# Trial by trial: a minibinder for the polyketide synthase 2 carrier domain

The target is the carrier domain of polyketide synthase 2 from Metarhizium anisopliae.

Target sequence: DTTLNRVCAIIAEEVGISVQELSSSQDFQELGIDSLSSLTILSRVREELQLDLESDFFDTHPSFYALQKALCGSE
Starting binder sequence: SPRRYLESLRILVKIVRDLKADPRLTRAVYRVKKAQIIAALERLERQAKSEEERRAAAEVRAAVFRLLREIDRKLGIQ

Predicted starting complex, target first:
């Protein structure tokens, strides 16, 4: 699995949606990501994937396209 | 990074303070949020890697549980 796939799995689980719903999203705020879910997702990503993303990550990467651009270049 | 870790701790405290300040908070919503907050705290405690981070996590634990007790009292959960 790619880093993108692993991060998406964590996001989808915490939000309670499918990976397909996540991959079609143009606006993560509409999916209901809030401060607590963001903190939880980022801490899981840090712990499970050893990837230490910024606390404002979902503010600066608010769509699947932005997420893809940020993570696919880091593999 | 140590900066990102310490920031995560501060954000958690802010989340709990904001929850305490929310006039619309119900016992049902709080029960779910409380569990999620405690889980997030425990995860951050496991992630502490330096003595500085461990000390900060201990201080945040004390602050979070103090705030949760205050919310419990506000909502009549005893």
């Amino acid at each position: 699995d790619t880093t993108l796939n692993r991060v998406c799995a964590i996001i989808a689980e915490e939000v309670g949606i499918s990976v397909q719903e996540l991959s079609s999203s143009q606006d993560f705020q509409e999916l209901g990501i809030d401060s607590l879910s963001s903190l939880t997702i980022l801490s899981r990503v840090r712990e499970e994937l050893q990837l230490d993303l910024e606390s404002d990550f979902f503010d600066t990467h608010p769509s699947f396209y932005a997420l893809q651009k940020a993570l696919c270049g880091s593999e | 990074s140590p900066r990102r870790y310490l920031e995560s701790l501060r954000i958690l405290v802010k989340i709990v303070r904001d929850l305490k300040a929310d006039p619309r908070l119900t016992r049902a919503v709080y029960r779910v949020k409380k569990a999620q907050i405690i889980a997030a705290l425990e995860r951050l405690e496991r992630q502490a890697k330096s003595e500085e981070e461990r000390r900060a996590a201990a201080e945040v634990r004390a602050a979070v549980f103090r705030l949760l007790r205050e919310i419990d009292r506000k909502l009549g959960i005893q």

Nothing here has been tested at the bench: structures and outcomes alike are computed, not measured.

1. Q: Trial 1 puts L12F and R46G into the starting design, which serves as the first incumbent. Binder Leu12, on helix 1, packs against target Leu39. Binder Arg46, on helix 2, forms a salt bridge with target Glu47. How does the variant rank?
A: It ranks lower, and the incumbent stays. Phe12 reaches target Leu36 as well as Leu39, but Gly46 has no steady contact. Losing a positive charge near Glu47 may explain the drop, though the trial can't separate the two mutations.

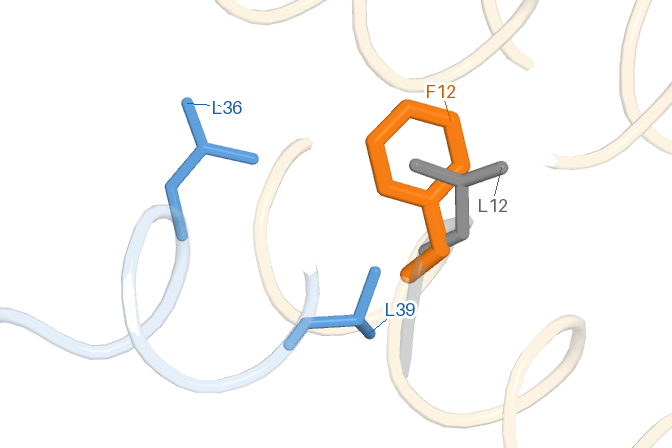
L12F in close-up with target Leu36 and Leu39; the old side chain is gray, the new one orange and the target's residues blue. Only one of the repeated predictions is pictured each time, with dashes for its possible hydrogen bonds; the description keeps to bonds found in a majority of the models.

2. Q: Trial 2 combines R3T and R46K. Binder Arg3, on helix 1, has no steady contact with the target, while binder Arg46 holds its salt bridge with target Glu47. What happens when both change?
A: The variant ranks about level with the incumbent, which is kept. Thr3 touches nothing steadily, and neither does Lys46. Binder Ser8 also loses its hydrogen bond to target Arg46. Lysine is still positively charged, which may be why so little changes.

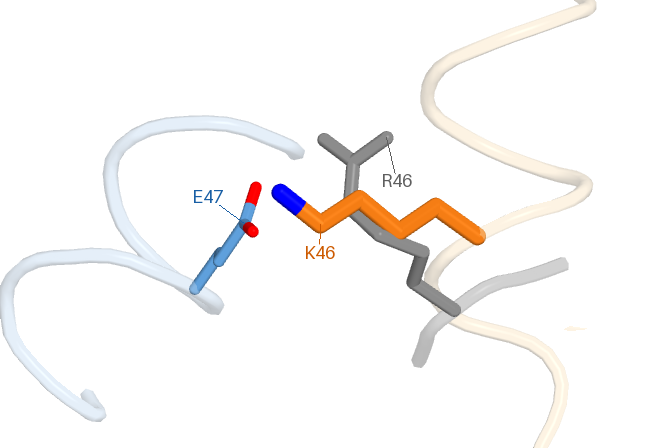
R46K in close-up with target Glu47.

3. Q: Trial 3 brings in R4G, E7K, A40S and R46Y. On helix 1, binder Arg4 forms a salt bridge with target Glu54, packs on Asp52 and Glu54, and hydrogen-bonds to the backbone of Asp52; binder Glu7 hydrogen-bonds to target Ser55. On helix 2, Ala40 only grazes target Thr40, and Arg46 pairs with Glu47. Does the set help?
A: No, it ranks far lower, so the incumbent stands. The predicted pose is too uncertain for new contacts to be read. One plausible cost is that glycine has no side chain to offer acidic Asp52 and Glu54, but four mutations came together.

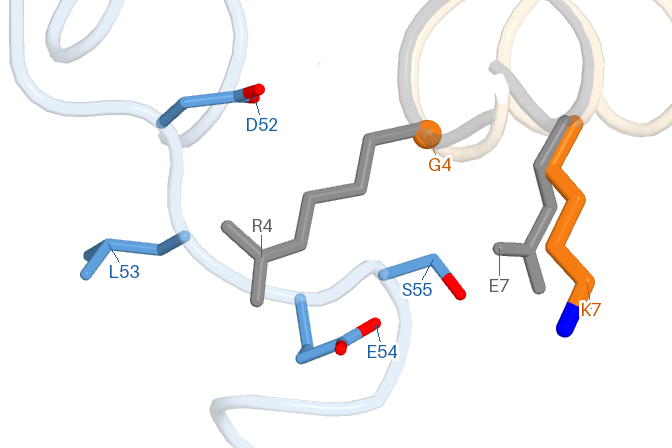
R4G and E7K laid onto the earlier design's pose, with target Asp52, Leu53, Glu54 and Ser55.

4. Q: Trial 4 makes S8E, K33M, R46Y and Q47N. Binder Ser8, on helix 1, hydrogen-bonds to target Arg46. The rest are on helix 2: Lys33 forms a salt bridge with target Asp34, Arg46 forms one with Glu47, and Gln47 hydrogen-bonds to target Arg46 and the backbone of Ser43 while packing on Glu47. Where does this variant land?
A: It ranks far lower, leaving the incumbent in place. Again the model gives no dependable pose. Lys33 and Arg46 both give up positive charges that face acidic target residues, a likely part of the loss.

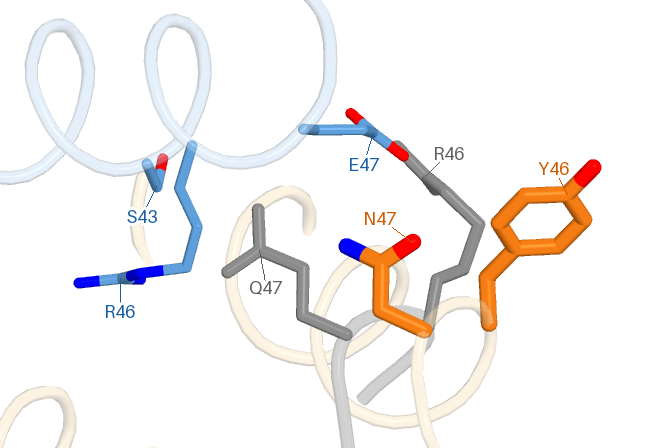
Q47N and R46Y laid onto the earlier design's pose, with target Ser43, Arg46 and Glu47.

5. Q: Trial 5 pairs I11F with R43K. Binder Ile11, on helix 1, lightly touches target Leu39 and Ser55. Binder Arg43, on helix 2, packs on target Ser43 and Arg44 and forms a salt bridge with Glu47, despite the like charge of nearby Arg44. Can the pair improve the ranking?
A: The variant ranks far lower, and the incumbent remains. Its pose can't be trusted, so the new contacts are unknown. Lysine keeps the charge at 43; the much bulkier Phe11 may be hard to accommodate, but neither mutation is tested alone.

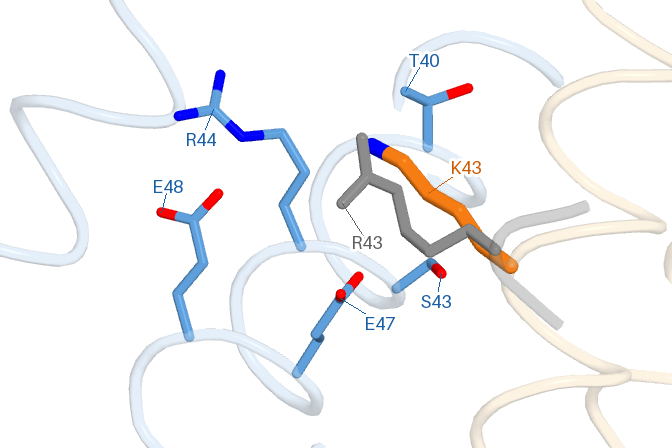
R43K in close-up with target Thr40, Ser43, Arg44, Glu47 and Glu48.

6. Q: Trial 6 makes R4K and K20L, both on helix 1. Binder Arg4 still has its salt bridge with target Glu54, its packing on Asp52 and Glu54, and its hydrogen bond to the backbone of Asp52. Binder Lys20 has no steady contact. Does either swap matter?
A: Together they rank higher, so both are carried forward in a new incumbent. Lys4 repeats every contact Arg4 made, and Leu20 still touches nothing. The contacts don't explain the gain.

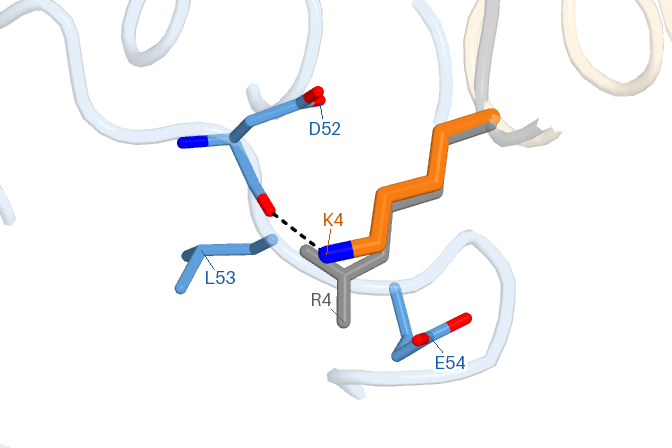
R4K in close-up with target Asp52, Leu53 and Glu54.

7. Q: Trial 7 tests K4V and E7L on helix 1. Binder Lys4 makes the contacts just described. Binder Glu7 packs on and hydrogen-bonds to target Ser55, though it sits near the like charge of Glu54. What do two nonpolar side chains do here?
A: This variant ranks lower, and the incumbent holds. Val4 merely brushes target Arg46, Asp52, Leu53 and Glu54, while Leu7 keeps the packing on Ser55 but not the hydrogen bond. Valine has no charge to pair with Glu54, a probable cost.

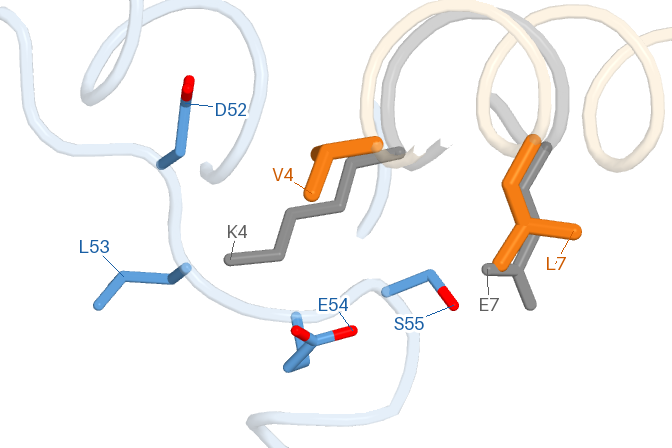
K4V and E7L in close-up with target Asp52, Leu53, Glu54 and Ser55.

8. Q: In trial 8 the mutations are K4Y and I37V. Binder Lys4 pairs with target Glu54 and also engages Asp52; binder Ile37, on helix 2, packs on target Leu36. Could a large aromatic serve at position 4?
A: The variant ranks lower than the incumbent, which stays. Tyr4 packs broadly, on target Arg46, Asp52, Leu53 and Glu54, and hydrogen-bonds to the backbone of Leu53. Val37 still packs on Leu36. Perhaps the added contact doesn't make up for the missing positive charge.

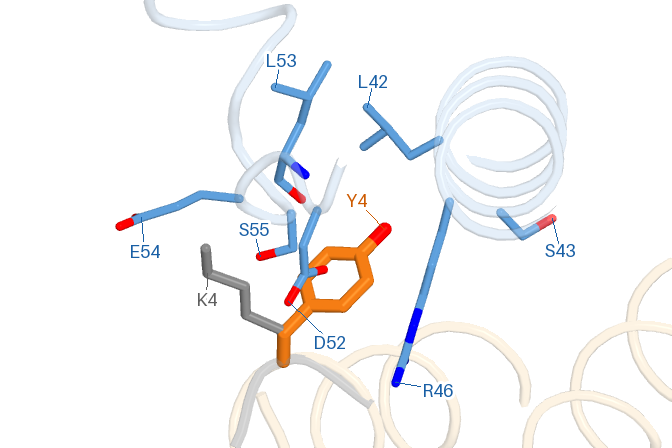
K4Y in close-up with target Leu42, Ser43, Arg46, Asp52, Leu53, Glu54 and Ser55.

9. Q: Trial 9 changes two helix 1 residues, with Y5F and L12D. Binder Tyr5 packs on target Arg46, and binder Leu12 packs on target Leu39. How well are the replacements tolerated?
A: Poorly: the variant ranks far lower, and the incumbent is unchanged. No reliable pose emerges. A charged Asp12 next to nonpolar Leu39 is a likely problem, although Y5F may contribute.

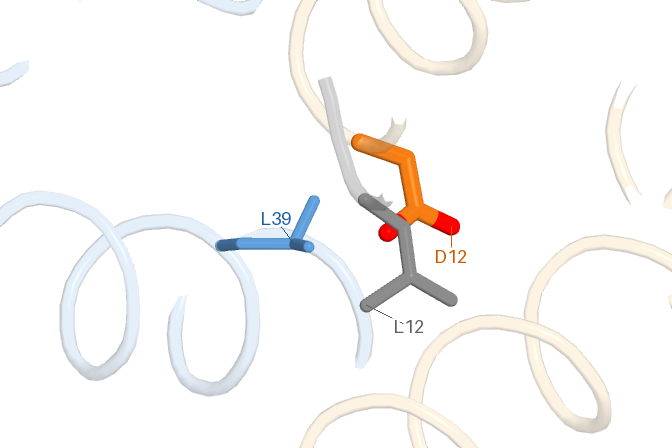
L12D in close-up with target Leu39.

10. Q: Trial 10 applies S1A, K4W, K33T and R43S. Binder Ser1, in the loop before helix 1, hydrogen-bonds to target Asp52 through its backbone. Lys4 pairs with target Glu54, Lys33 with Asp34 and Arg43 with Glu47. What follows when all four change?
A: The result ranks far lower, so none of them is kept. The pose is too doubtful to show what replaces the old contacts. Three positive charges facing acidic residues disappear at once, which probably hurts.

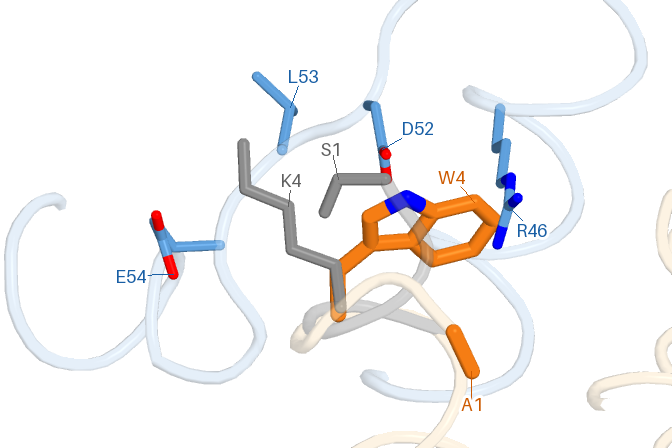
K4W and S1A laid onto the earlier design's pose, with target Arg46, Asp52, Leu53 and Glu54.

11. Q: Trial 11 joins Y5Q to A40L. Binder Tyr5 packs on target Arg46, and binder Ala40, on helix 2, barely meets target Thr40. Is there room for improvement at these two positions?
A: The variant ranks higher and becomes the incumbent, carrying both mutations. Gln5 hydrogen-bonds to target Arg46, and Leu40 packs on Leu39 and Thr40. Ser1 adds a second hydrogen bond to Asp52, and Ile11 now packs on Leu39 while Leu12 no longer does. Leu40's extra nonpolar contact may help, but Y5Q shares the credit.

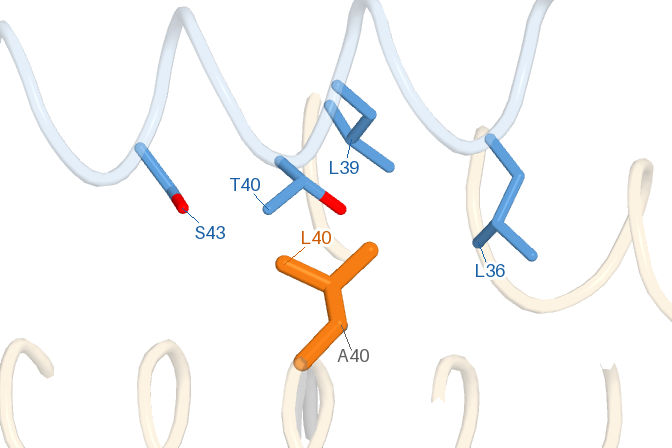
A40L in close-up with target Leu36, Leu39, Thr40 and Ser43.

12. Q: Trial 12 introduces R3S, S8E, I15Y and L40V. Binder Arg3 now forms a salt bridge with target Glu54, and Ser8 hydrogen-bonds to Arg46. Ile15, also on helix 1, packs on target Ser35, Leu36 and Leu39; Leu40 packs on Leu39 and Thr40. Does the new set rank above the old?
A: It ranks lower, and the incumbent stays. Glu8 gains a salt bridge with target Arg46 and contacts with Leu39 and Ser55, and Val40 keeps Leu40's packing. But Ser3 has no steady contact, Tyr15 retains only Leu36, and Ser1 and Gln5 lose their hydrogen bonds. Tyrosine's polar group may suit the leucines less well than isoleucine.

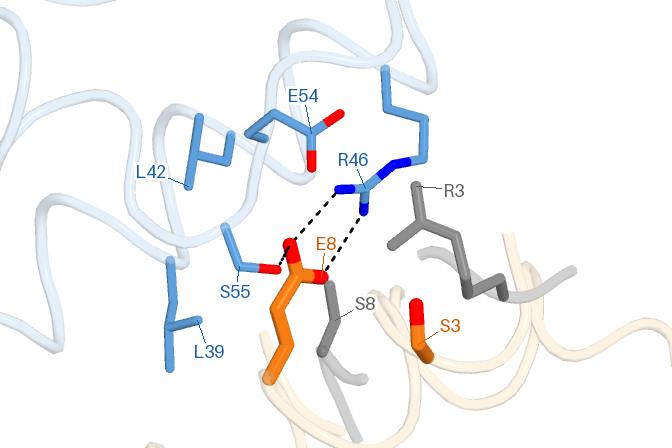
S8E and R3S in close-up with target Leu39, Leu42, Arg46, Glu54 and Ser55.

13. Q: Trial 13 makes I11L and R24G. Binder Ile11 packs on target Leu39, while Arg24, in a loop, has no steady contact. Do these modest changes register?
A: Hardly: the variant ranks about the same, and the incumbent is retained. Leu11 lightly touches target Leu39 and Ser55, Gly24 touches nothing, and Gln36 stops packing on Leu36. Leucine and isoleucine are alike in size and polarity, which fits the small effect.

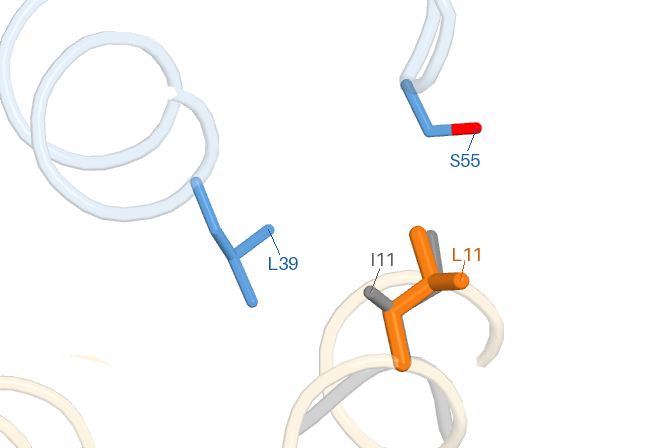
I11L in close-up with target Leu39 and Ser55.

14. Q: Trial 14 combines S1A, E7R, S8G and R46L. Binder Ser1 makes two hydrogen bonds to target Asp52, one through its backbone. Glu7 hydrogen-bonds to Ser55, Ser8 to Arg46, and binder Arg46 pairs with Glu47. Can a positive charge at position 7 carry the set?
A: The set ranks far lower, and the incumbent survives. Arg7 does form a salt bridge with target Glu54 and packs on Ser55. Ala1 and Gly8 make only faint contacts, though, Leu46 makes none, and Ile15 stops packing on Leu39. The lost polar contacts probably outweigh the new one.

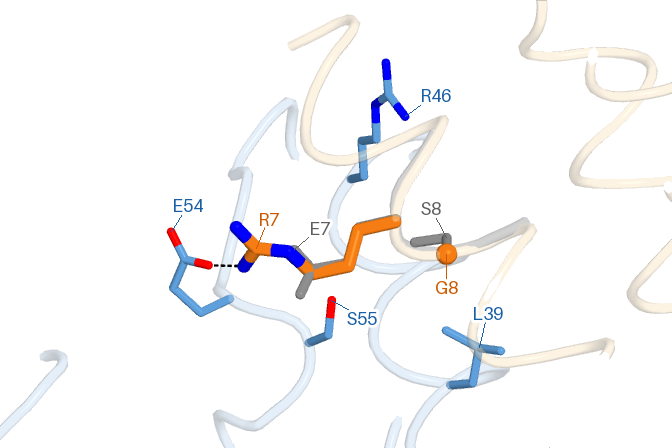
E7R and S8G in close-up with target Leu39, Arg46, Glu54 and Ser55.

15. Q: Trial 15 uses S1A, I11L, L12E and R43K. Binder Ser1 bonds to target Asp52, Ile11 packs on Leu39, and Leu12 now only skims Leu39. Arg43 packs on target Ser43 and Arg44 and pairs with Glu47. What is the combined effect?
A: The variant ranks far lower, so the incumbent stays. Ala1 keeps the backbone hydrogen bond to Asp52, Leu11 shifts to Ser55, and Glu12 and Lys43 touch their old partners only weakly. A charged Glu12 beside nonpolar Leu39 is one plausible cost among several.

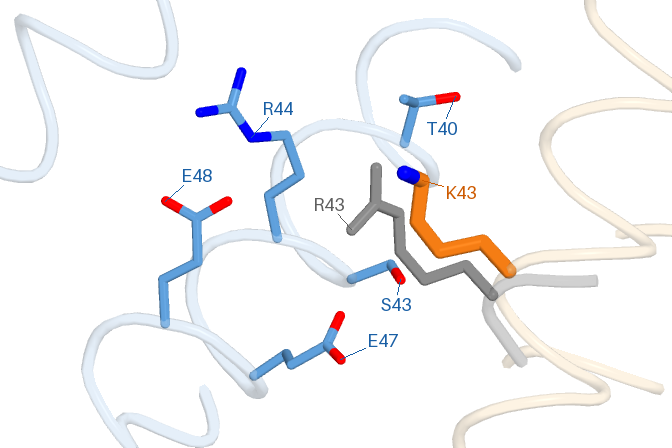
R43K in close-up with target Thr40, Ser43, Arg44, Glu47 and Glu48.

16. Q: Trial 16 brings S1A, K4F, I37L and R46Y. Binder Ser1 and Lys4 both engage target Asp52, and Lys4 also pairs with Glu54. Ile37 packs on Leu36, and binder Arg46 pairs with Glu47. How does this mix compare?
A: It ranks far lower than the incumbent, which is kept. Ala1's backbone now bonds to target Arg46, Phe4 packs on Leu42, Arg46 and Ser55, and Leu37 holds Leu36, but Tyr46 finds nothing steady. Gln5 and Ser8 also lose their hydrogen bonds to target Arg46. Two lost positive charges are a likely factor.

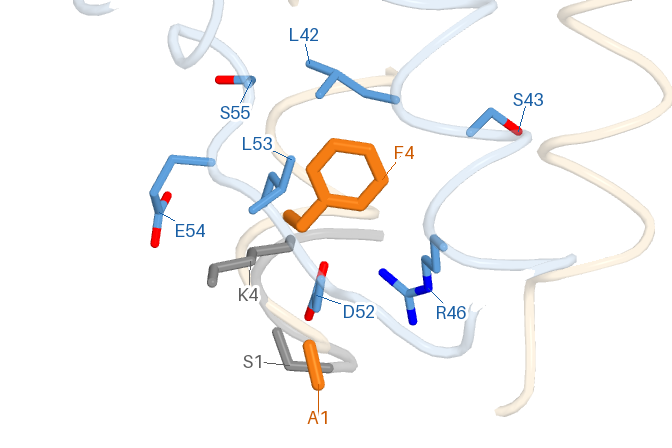
K4F and S1A in close-up with target Leu42, Ser43, Arg46, Asp52, Leu53, Glu54 and Ser55.

17. Q: Trial 17 makes P2M, Q47L, R66E and I77M. Binder Pro2 (helix 1), Arg66 (helix 3) and Ile77 (a loop) have no steady contact. Gln47, on helix 2, hydrogen-bonds to target Arg46 and the backbone of Ser43 and packs on Glu47. Is losing those hydrogen bonds affordable?
A: Apparently so: the variant ranks higher, and all four mutations pass into the new incumbent. Leu47 packs on target Arg46 and Glu47, and Arg43 now packs on Glu47 too. That packing may repay the lost bonds, but the other three mutations can't be ruled out.

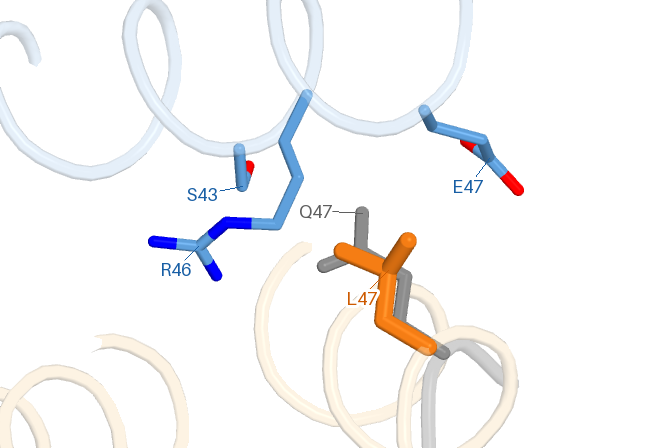
Q47L in close-up with target Ser43, Arg46 and Glu47.

18. Q: Trial 18 tries K4S with L47V. Binder Lys4 pairs with target Glu54 and engages Asp52, and Leu47 packs on Arg46 and Glu47. Will smaller side chains do?
A: The variant ranks lower, and the incumbent stays. Ser4 hydrogen-bonds to target Asp52 and packs on Arg46, while Val47 keeps only Glu47. Arg3, Gln5 and Glu7 also lose polar contacts. Serine's lack of charge near Glu54 is a probable cost.

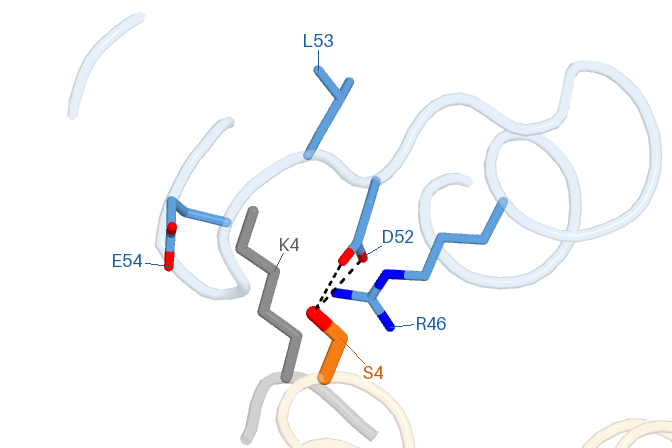
K4S in close-up with target Arg46, Asp52, Leu53 and Glu54.

The overall best is therefore the trial 17 design, carrying P2M, R4K, Y5Q, K20L, A40L, Q47L, R66E and I77M. It is predicted to rank far higher than the start.

Final binder sequence: SMRKQLESLRILVKIVRDLLADPRLTRAVYRVKKAQIIALLERLERLAKSEEERRAAAEVRAAVFELLREIDRKLGMQ

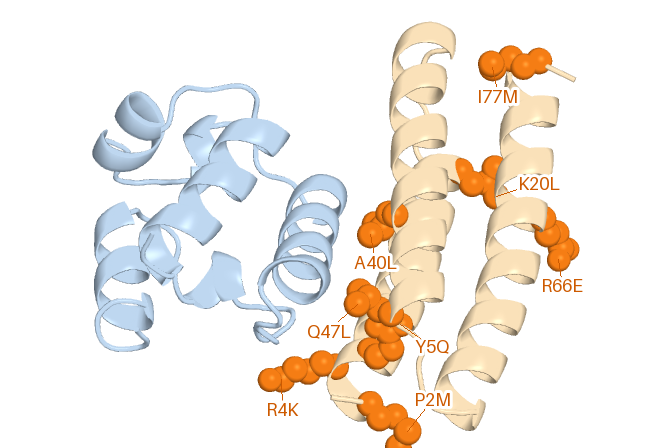
The whole final complex, with the target pale blue, the binder pale orange and the side chains that differ from the start as orange spheres.

**What this target wants from a binder**

The predictions favor a positive charge at binder position 4, facing target Asp52 and Glu54. Arginine and lysine both serve there, while glycine, valine, tyrosine, tryptophan, phenylalanine and serine all appear in lower-ranking variants, each alongside other mutations. Arginine at 43 and lysine at 33 likewise face acidic residues, and no variant that changes them ranks higher. At 46, lysine is tolerated, but glycine, tyrosine and leucine occur only in variants that rank lower.

Target Leu36 and Leu39 call for nonpolar side chains at binder positions 11, 12, 15, 37 and 40. Leucine looks acceptable at 11, and acidic residues at 12 are best avoided. Leucine at 40 and at 47 arrives with gains, though never alone.

Around target Arg46 and Ser55, small or polar partners fit: glutamine at 5, glutamate at 7 and serine at 8. Changes at 7 and 8 always accompany a lower rank, even when they bring a new salt bridge. Serine at 1 is also worth keeping, since every variant with alanine there ranks far lower, though always with other mutations. More contact is not by itself a better design, and most of these lessons still need single mutations to confirm them.